Student: The target is an XRE family transcriptional regulator from Lachnospiraceae, or possibly one domain of it, and the binder is a nanobody.

Target sequence: MAMPSHLWVNGLWERINDEIWKQNKTKAGIAERCGFERKLLNGDCNISLTNLAKLCKELNVSADYLLFGK

Starting nanobody: QVKLEESGGGLVQAGGSLRLSCAASGSTSRIFEMGWFRQAPGKEREFVADINLGEGNTYYADSVKGRFTIYRDNYKNTVYLQMNSLKPEDTAVYYCNAVLPGSAKEYWGQGTQVTVSS

Computed backbone of the complex, before any changes:
Amino acid sequence: MAMPSHLWVNGLWERINDEIWKQNKTKAGIAERCGFERKLLNGDCNISLTNLAKLCKELNVSADYLLFGK
Amino acid sequence: QVKLEESGGGLVQAGGSLRLSCAASGSTSRIFEMGWFRQAPGKEREFVADINLGEGNTYYADSVKGRFTIYRDNYKNTVYLQMNSLKPEDTAVYYCNAVLPGSAKEYWGQGTQVTVSS
């Protein structure tokens, strides 16, 4: 079930998947290096702070960028 | 807008080889990743391998590493899974997957059966 709109971070998963693509990586590769299941990257739910931090580190991008597009 | 058609499945004895093909058609220029998953009866679908269609970087599940190879054609519309040293545990329906950028949209094929007899 999709999250209610007031709990959704607009553009988060789009920006995450765009970075995976831009860096010539794969969803399975990122998930393995971050230590979470590949299905998390389907974007059906919010992300934990720990997993957001892992993605920022692995993709070398800021949390401001992933959360707000800044 | 993307259709995926798998082929190459069949019956093979343990130790044998098969090559699966997945042809993508439709709006394929935006596909950035393709891959293979499999599902045995009574089990959840599991990841097998994927490939980035830019530089060709690959990733494999531990259970198939060293035995399976994913690769693509020159136009990046078709990916293959070379399966060597097949085991009865590899018996499953194999599904092709394609990933487009943006909203993490994924497309799936209908599957091709692989059966490995002992």
């Amino acid at each position: 079930m999709a999250m209610p709109s007031h709990l959704w971070v607009n553009g988060l998963w789009e920006r995450i998947n765009d970075e995976i693509w831009k860096q010539n990586k794969t969803k399975a590769g990122i998930a393995e290096r971050c230590g979470f299941e590949r299905k998390l990257l389907n974007g059906d739910c919010n992300i934990s702070l720990t997993n957001l931090a892992k993605l920022c580190k692995e993709l070398n991008v800021s949390a401001d960028y992933l959360l707000f597009g800044k | 807008q993307v259709k995926l058609e798998e082929s190459g499945g069949g019956l093979v004895q343990a130790g044998g080889s098969l090559r699966l093909s997945c042809a993508a058609s439709g709006s394929t220029s935006r596909i950035f990743e393709m891959g293979w998953f499999r599902q045995a009866p009574g089990k959840e679908r599991e990841f097998v391998a994927d490939i980035n269609l830019g530089e060709g970087n690959t990733y494999y599940a531990d259970s198939v590493k060293g035995r399976f190879t994913i690769y693509r054609d020159n136009y990046k519309n078709t990916v293959y899974l070379q399966m060597n040293s097949l085991k009865p545990e590899d018996t499953a329906v194999y599904y092709c997957n394609a990933v487009l950028p943006g909203s993490a949209k994924e497309y799936w094929g209908q599957g091709t059966q692989v059966t490995v007899s002992s």

Where does the nanobody sit?

Tutor: On a mostly helical surface that includes the target's acidic E14 and D18, aromatic W21, a loop from N24 to T26, and basic K27 and R38. Numbering is sequential along each chain, with no antibody scheme. Every structure here, and every gain, loss or tie, is computed rather than measured.

Student: The first design changes G to N at position 54 in CDR2, where the glycine only grazes target N24. What happens?

Tutor: It is a better predicted binder and becomes the incumbent, the design to beat. N54 hydrogen-bonds to target N24, although binder N57 loses its bond to that residue's backbone. The amide probably helps by reaching a polar partner that glycine has no side chain to engage.

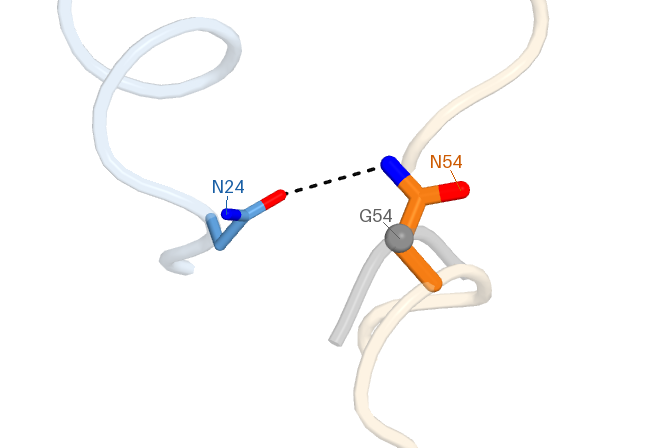
G to N at position 54 beside target N24, with the old residue in gray, the new side chain in orange and the target in blue. Each close-up shows one of several predicted models, with close polar atoms joined by dashes; some don't hold up in repeat predictions, and the text doesn't count them.

Student: What about F to L at position 32, Y to L at 59, L to I at 100 and G to S at 102? On the target, F32 rests against I20 and W21, Y59 covers A28 and G29, L100 brushes N17, and the G102 backbone bonds to D18.

Tutor: This design scores far below the incumbent and cannot be placed reliably on the target. Losing the aromatic rings may cost important packing, but no single mutation can be blamed.

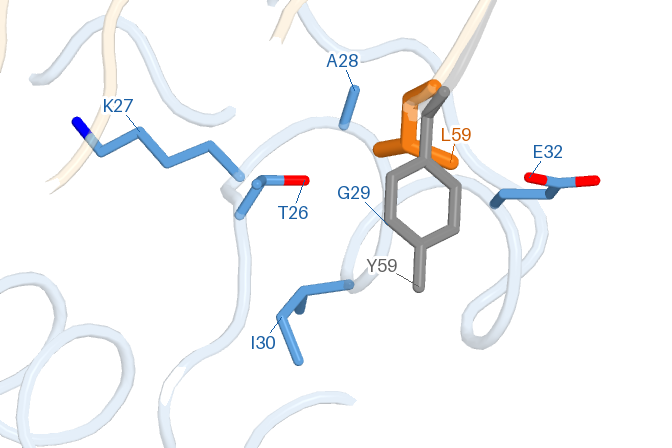
Y to L at position 59, overlaid on the earlier pose near target A28, G29 and E32.

Student: And L to T at position 100 alone, in CDR3, where leucine hardly reaches target N17?

Tutor: It is computed to be unfavorable. Threonine makes the same marginal contact, so the contacts do not explain the loss.

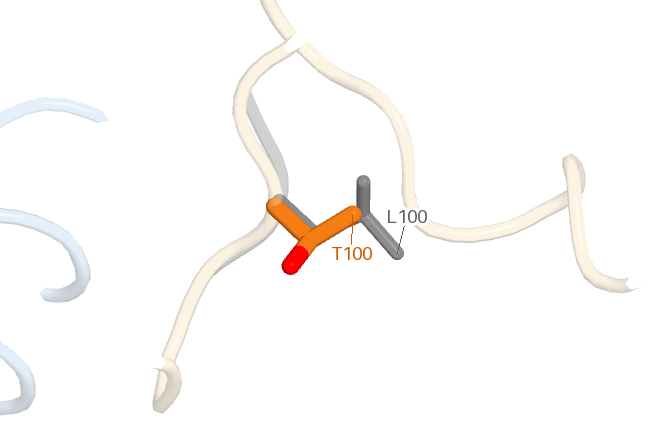
L to T at position 100, with no target residue near enough to draw.

Student: Suppose CDR3 takes P to R at position 101, S to T at 103, A to T at 104 and E to D at 106. P101 lies against target D18 and W21, the S103 backbone bonds to target N17, A104 touches target E14, and E106 forms salt bridges with target K27 and R38.

Tutor: That is a poorer predicted binder. T104 meets target W13 and hydrogen-bonds to E14, T103 keeps the backbone bond, and D106 keeps the bridges while adding a backbone bond to target N42. However, R101 loses target D18, and binder D50 no longer packs against target A28. The lost packing may outweigh the new bonds.

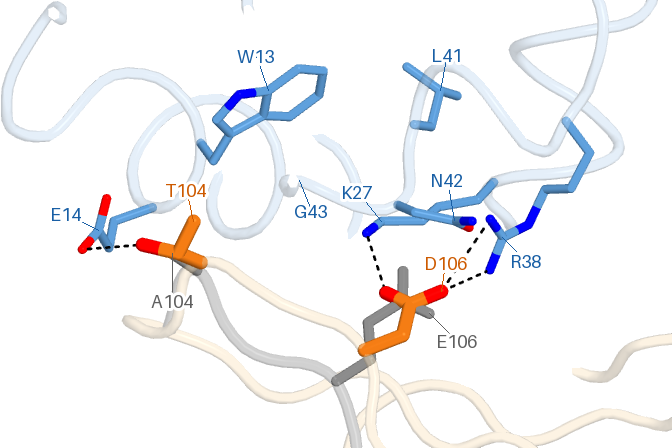
E to D at position 106 and A to T at 104, with target W13, E14, K27, R38 and N42.

Student: What if P to R at position 101, A to T at 104 and E to D at 106 come with F to Y at 32, whose ring contacts target I20 and W21?

Tutor: The combination is inferior by the score. Y32 keeps that packing and hydrogen-bonds to the backbone of target N17, but binder G102 loses its bond to target D18. CDR3 may sit less well, though the cause is not isolated.

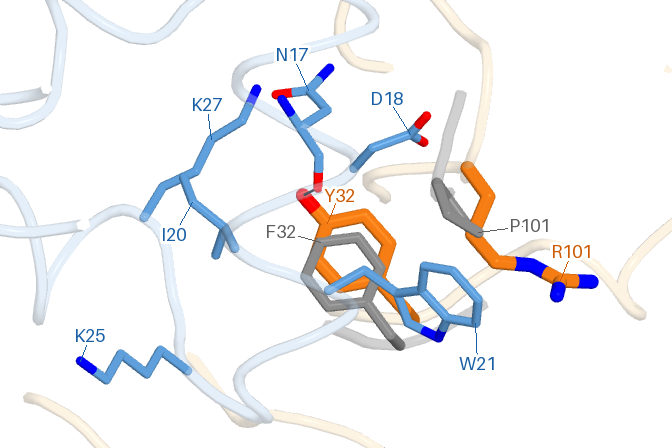
F to Y at position 32 and P to R at 101, near target N17, D18, I20 and W21.

Student: How does G to Y at position 102 fare? The glycine bonds to target D18 through its backbone.

Tutor: It is predicted to impair binding severely, and no dependable pose emerges. With the backbone so near the target, there may be little room for a ring.

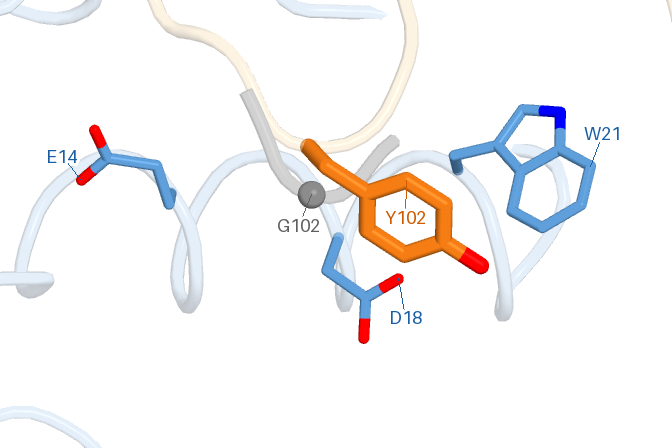
G to Y at position 102, with target E14, D18 and W21.

Student: In CDR2, N52 leans on target N24 and bonds to the backbone of K25. What about N to K at position 52?

Tutor: It scores far below the incumbent, with its placement uncertain. A long, charged lysine probably cannot reproduce the short amide's fit against the target loop.

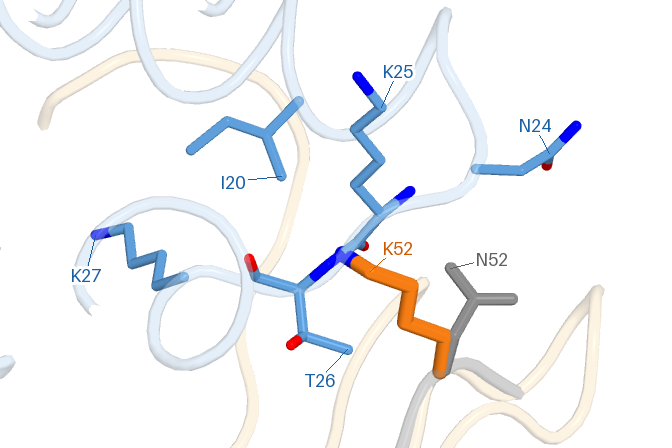
N to K at position 52, overlaid on the earlier pose beside target N24, K25 and T26.

Student: And G to F at position 102, replacing the glycine that bonds to target D18?

Tutor: This is a much poorer predicted binder, with no trustworthy pose. Phenylalanine lacks tyrosine's hydroxyl, which suggests that the trouble is bulk or the loss of glycine's flexibility.

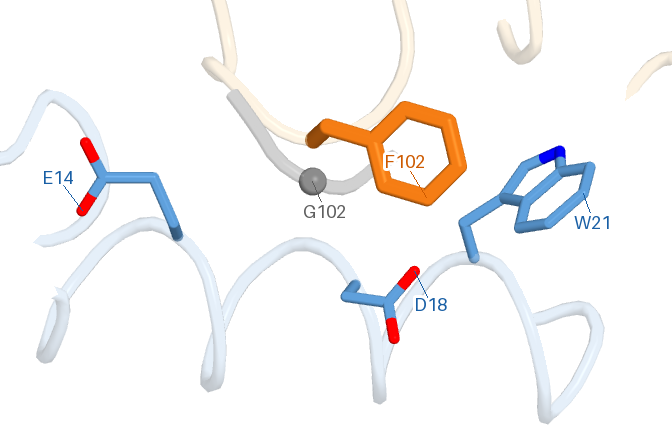
G to F at position 102, near target E14, D18 and W21.

Student: Consider N to A at position 52, E to G at 55, L to R at 100 and P to R at 101. On the target, N52 contacts N24 and K25, E55 touches N24, L100 grazes N17, and P101 meets D18 and W21.

Tutor: Together they are computed to be unfavorable. A52 still touches target N24 but loses the bond to K25, G55 and R100 find no steady partner, and R101 retains only target W21. The salt bridge from binder E44 to target K39 also goes, as does the bond from G102 to target D18. These losses plausibly add up.

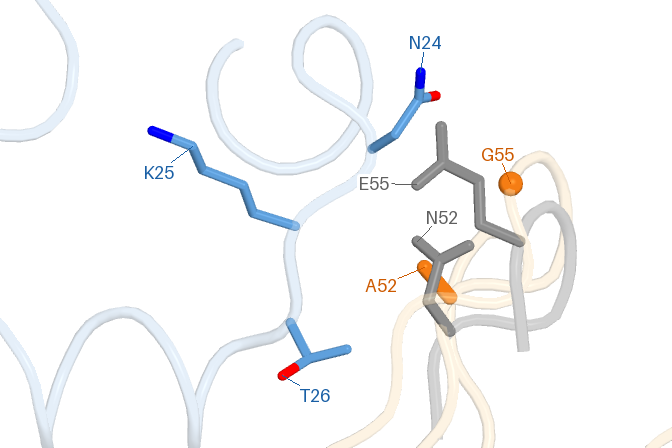
N to A at position 52 and E to G at 55, beside target N24, K25 and T26.

Student: Binder D50 packs against target T26 and A28, hydrogen-bonding to T26 and the A28 backbone. What does D to W at position 50 do?

Tutor: It is far inferior by the score and leaves the pose unresolved. Tryptophan removes the carboxylate that accepts those bonds and is probably too large for the space.

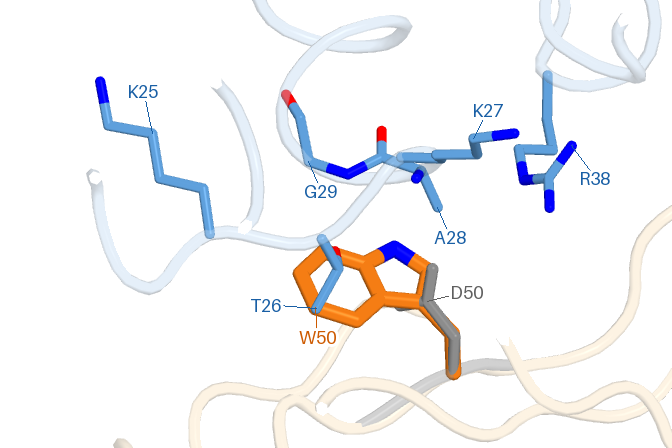
D to W at position 50, overlaid on the earlier pose near target T26, K27 and A28.

Student: What about G to K at position 102, where the backbone bonds to the target's acidic D18?

Tutor: It is computed to be strongly unfavorable, with no convincing placement. Any charge attraction apparently cannot make up for replacing glycine.

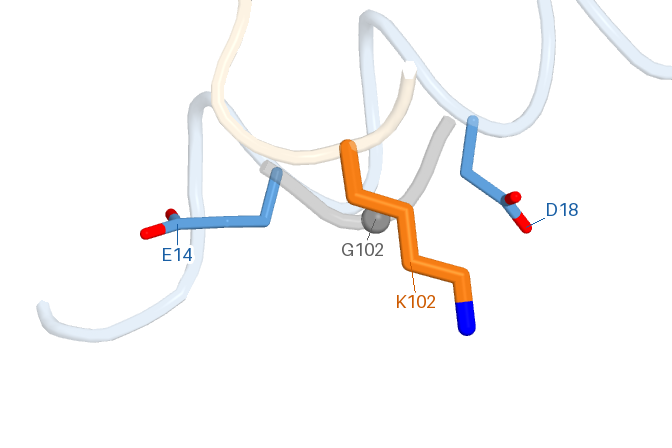
G to K at position 102, with target E14 and D18.

Student: And N to W at position 52, replacing the amide that meets target N24 and K25?

Tutor: That design is a far poorer predicted binder and has no reliable pose. As with lysine, a large side chain seems not to fit against this loop.

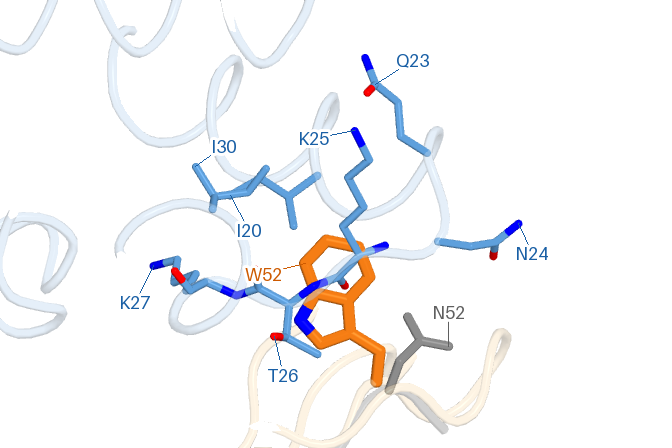
N to W at position 52, overlaid on the earlier pose among target I20, N24, K25 and T26.

Student: How does G to H at position 102 compare, at the same backbone contact with target D18?

Tutor: It scores below the incumbent. H102 keeps the backbone bond, adds a side-chain bond to target D18, and packs against D18 and E14. Elsewhere, binder E44 loses its bridge to target K39, and binder F47 and D50 lose packing against target R38 and A28, respectively. Accommodating histidine may shift the rest of the nanobody.

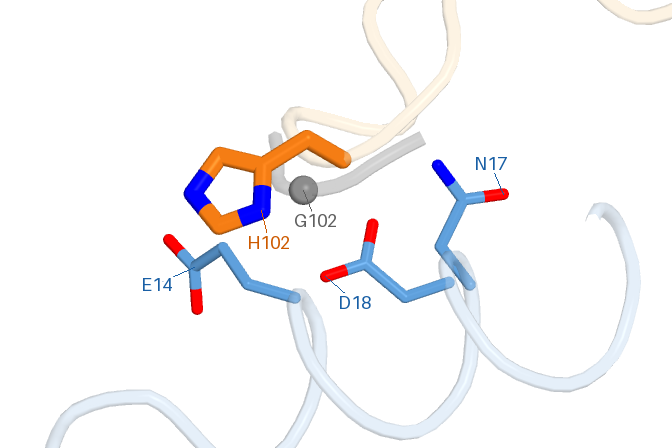
G to H at position 102, with target E14, N17 and D18.

Student: In CDR1, E33 lies against target T26 and K27, bonds to the K27 backbone and forms a salt bridge with R38. What happens with E to Q at position 33?

Tutor: The mutation is predicted to improve binding, and the new incumbent carries Q33 along with N54. Glutamine gives up the salt bridge but keeps the packing and backbone bond, while binder N57 regains its bond to the target N24 backbone. A neutral amide may be cheaper to bury than a carboxylate, especially with the binder's acidic D50 contacting the same stretch.

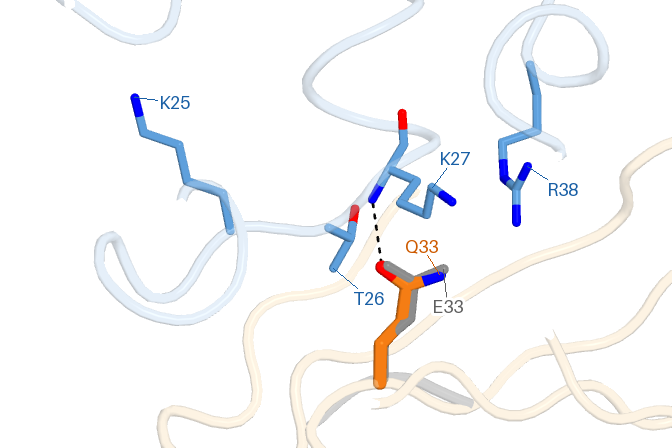
E to Q at position 33, with target T26, K27 and R38.

Student: What does P to R at position 101 do alone, given that proline touches target D18 and W21?

Tutor: It scores about level with the incumbent and is not kept. R101 holds target W21 but loses D18, while binder F32 picks up target N17, perhaps an even trade. This suggests that R101 alone does not account for the earlier combined losses.

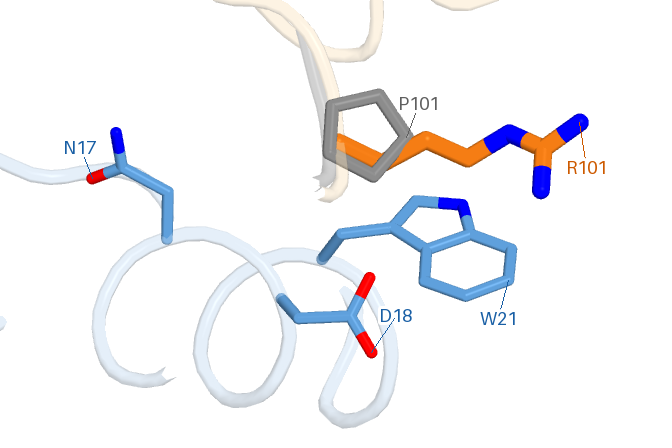
P to R at position 101, beside target N17, D18 and W21.

Student: With Q33 in place, what about G to F at position 102, where glycine still bonds to target D18?

Tutor: It scores far below the incumbent. This time there is a pose, with the ring against target D18 and W21, but the backbone bond is gone and binder P101 loses its packing on D18. The ring seems to displace the loop from its preferred fit.

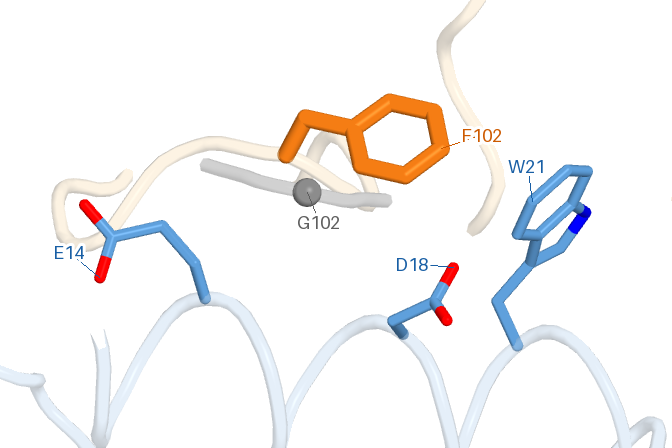
G to F at position 102 in the Q33 design, with target E14, D18 and W21.

Student: Take F to Y at position 32, Q to E at 33, P to R at 101 and E to D at 106. On the target, F32 contacts I20 and W21, Q33 meets T26 and K27, P101 touches D18 and W21, and E106 pairs with K27 and R38.

Tutor: The set is predicted to impair binding greatly. Y32 adds a bond to the target N17 backbone, R101 keeps only target W21, and D106 retains its bridges and touches target N42. E33 returns without its bridge to target R38. Restoring that charge may contribute, but the mutations cannot be separated here.

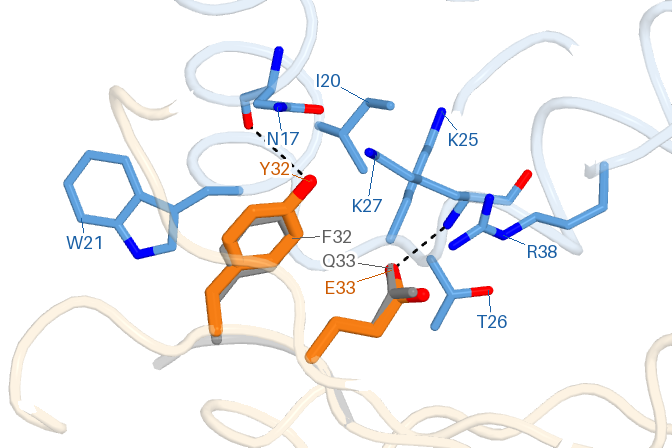
F to Y at position 32 and Q to E at 33, near target N17, W21, K27 and R38.

Student: What about E to G at position 55, V to A at 99, P to R at 101 and S to R at 103? On the target, E55 bonds to N24, V99 rests against K27, P101 meets D18 and W21, and the S103 backbone bonds to N17.

Tutor: This design is superior by the score and becomes the incumbent. G55 bonds to target N24 through its backbone, A99 only skims target K27, R101 stays on target W21, and R103 keeps the backbone bond. Binder N52 gains a bond to the target I20 backbone and packing against K25, although binder E44, F47 and D50 lose some contact. Glycine may let CDR2 settle closer, and the arginines may suit the target's acidic E14 and D18, but no mutation earns the credit alone.

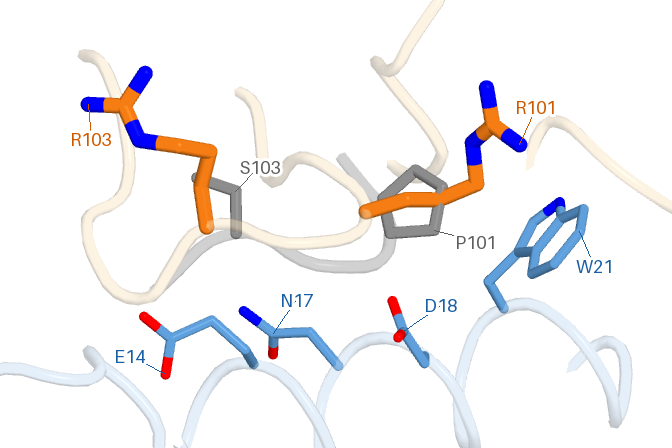
S to R at position 103 and P to R at 101, with target E14, N17, D18 and W21.

Student: Which design is best overall?

Tutor: That one, a far better predicted binder than the start. It carries Q33, N54, G55, A99, R101 and R103.

Final sequence: QVKLEESGGGLVQAGGSLRLSCAASGSTSRIFQMGWFRQAPGKEREFVADINLNGGNTYYADSVKGRFTIYRDNYKNTVYLQMNSLKPEDTAVYYCNAALRGRAKEYWGQGTQVTVSS

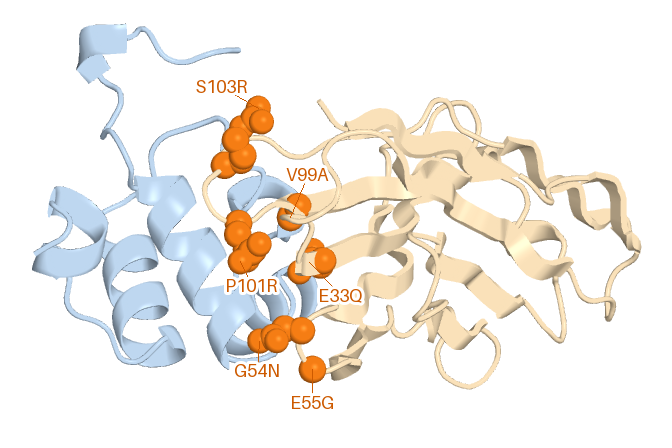
The whole final complex, with the target in pale blue, the binder in pale orange and side chains that differ from the start as orange spheres.

Student: So what does this target want from a binder?

Tutor: The predictions favor compact polar side chains that bond to the target's backbone: Q33 to K27, D50 to A28, and N52 to I20 and K25. At position 33 they prefer the neutral amide to the acid. They also favor N54, which ends up against target W21, while the backbone of binder residues 55 to 57 bonds to target N24.

Around these, the best model has aromatic packing, with F32 on target I20 and W21, F37 on target R38, and F47 and Y59 around target A28. Acidic E106 pairs with target K27 and R38. None of these positions is mutated alone, so their requirements are less certain. Arginine is tolerated at 101 and, in combination, at 103.

The predictions favor keeping leucine over threonine at 100, and especially glycine at 102, whose backbone bonds to target D18. They disfavor bulky replacements at 50, 52 and 102, even where the new side chain adds contacts of its own.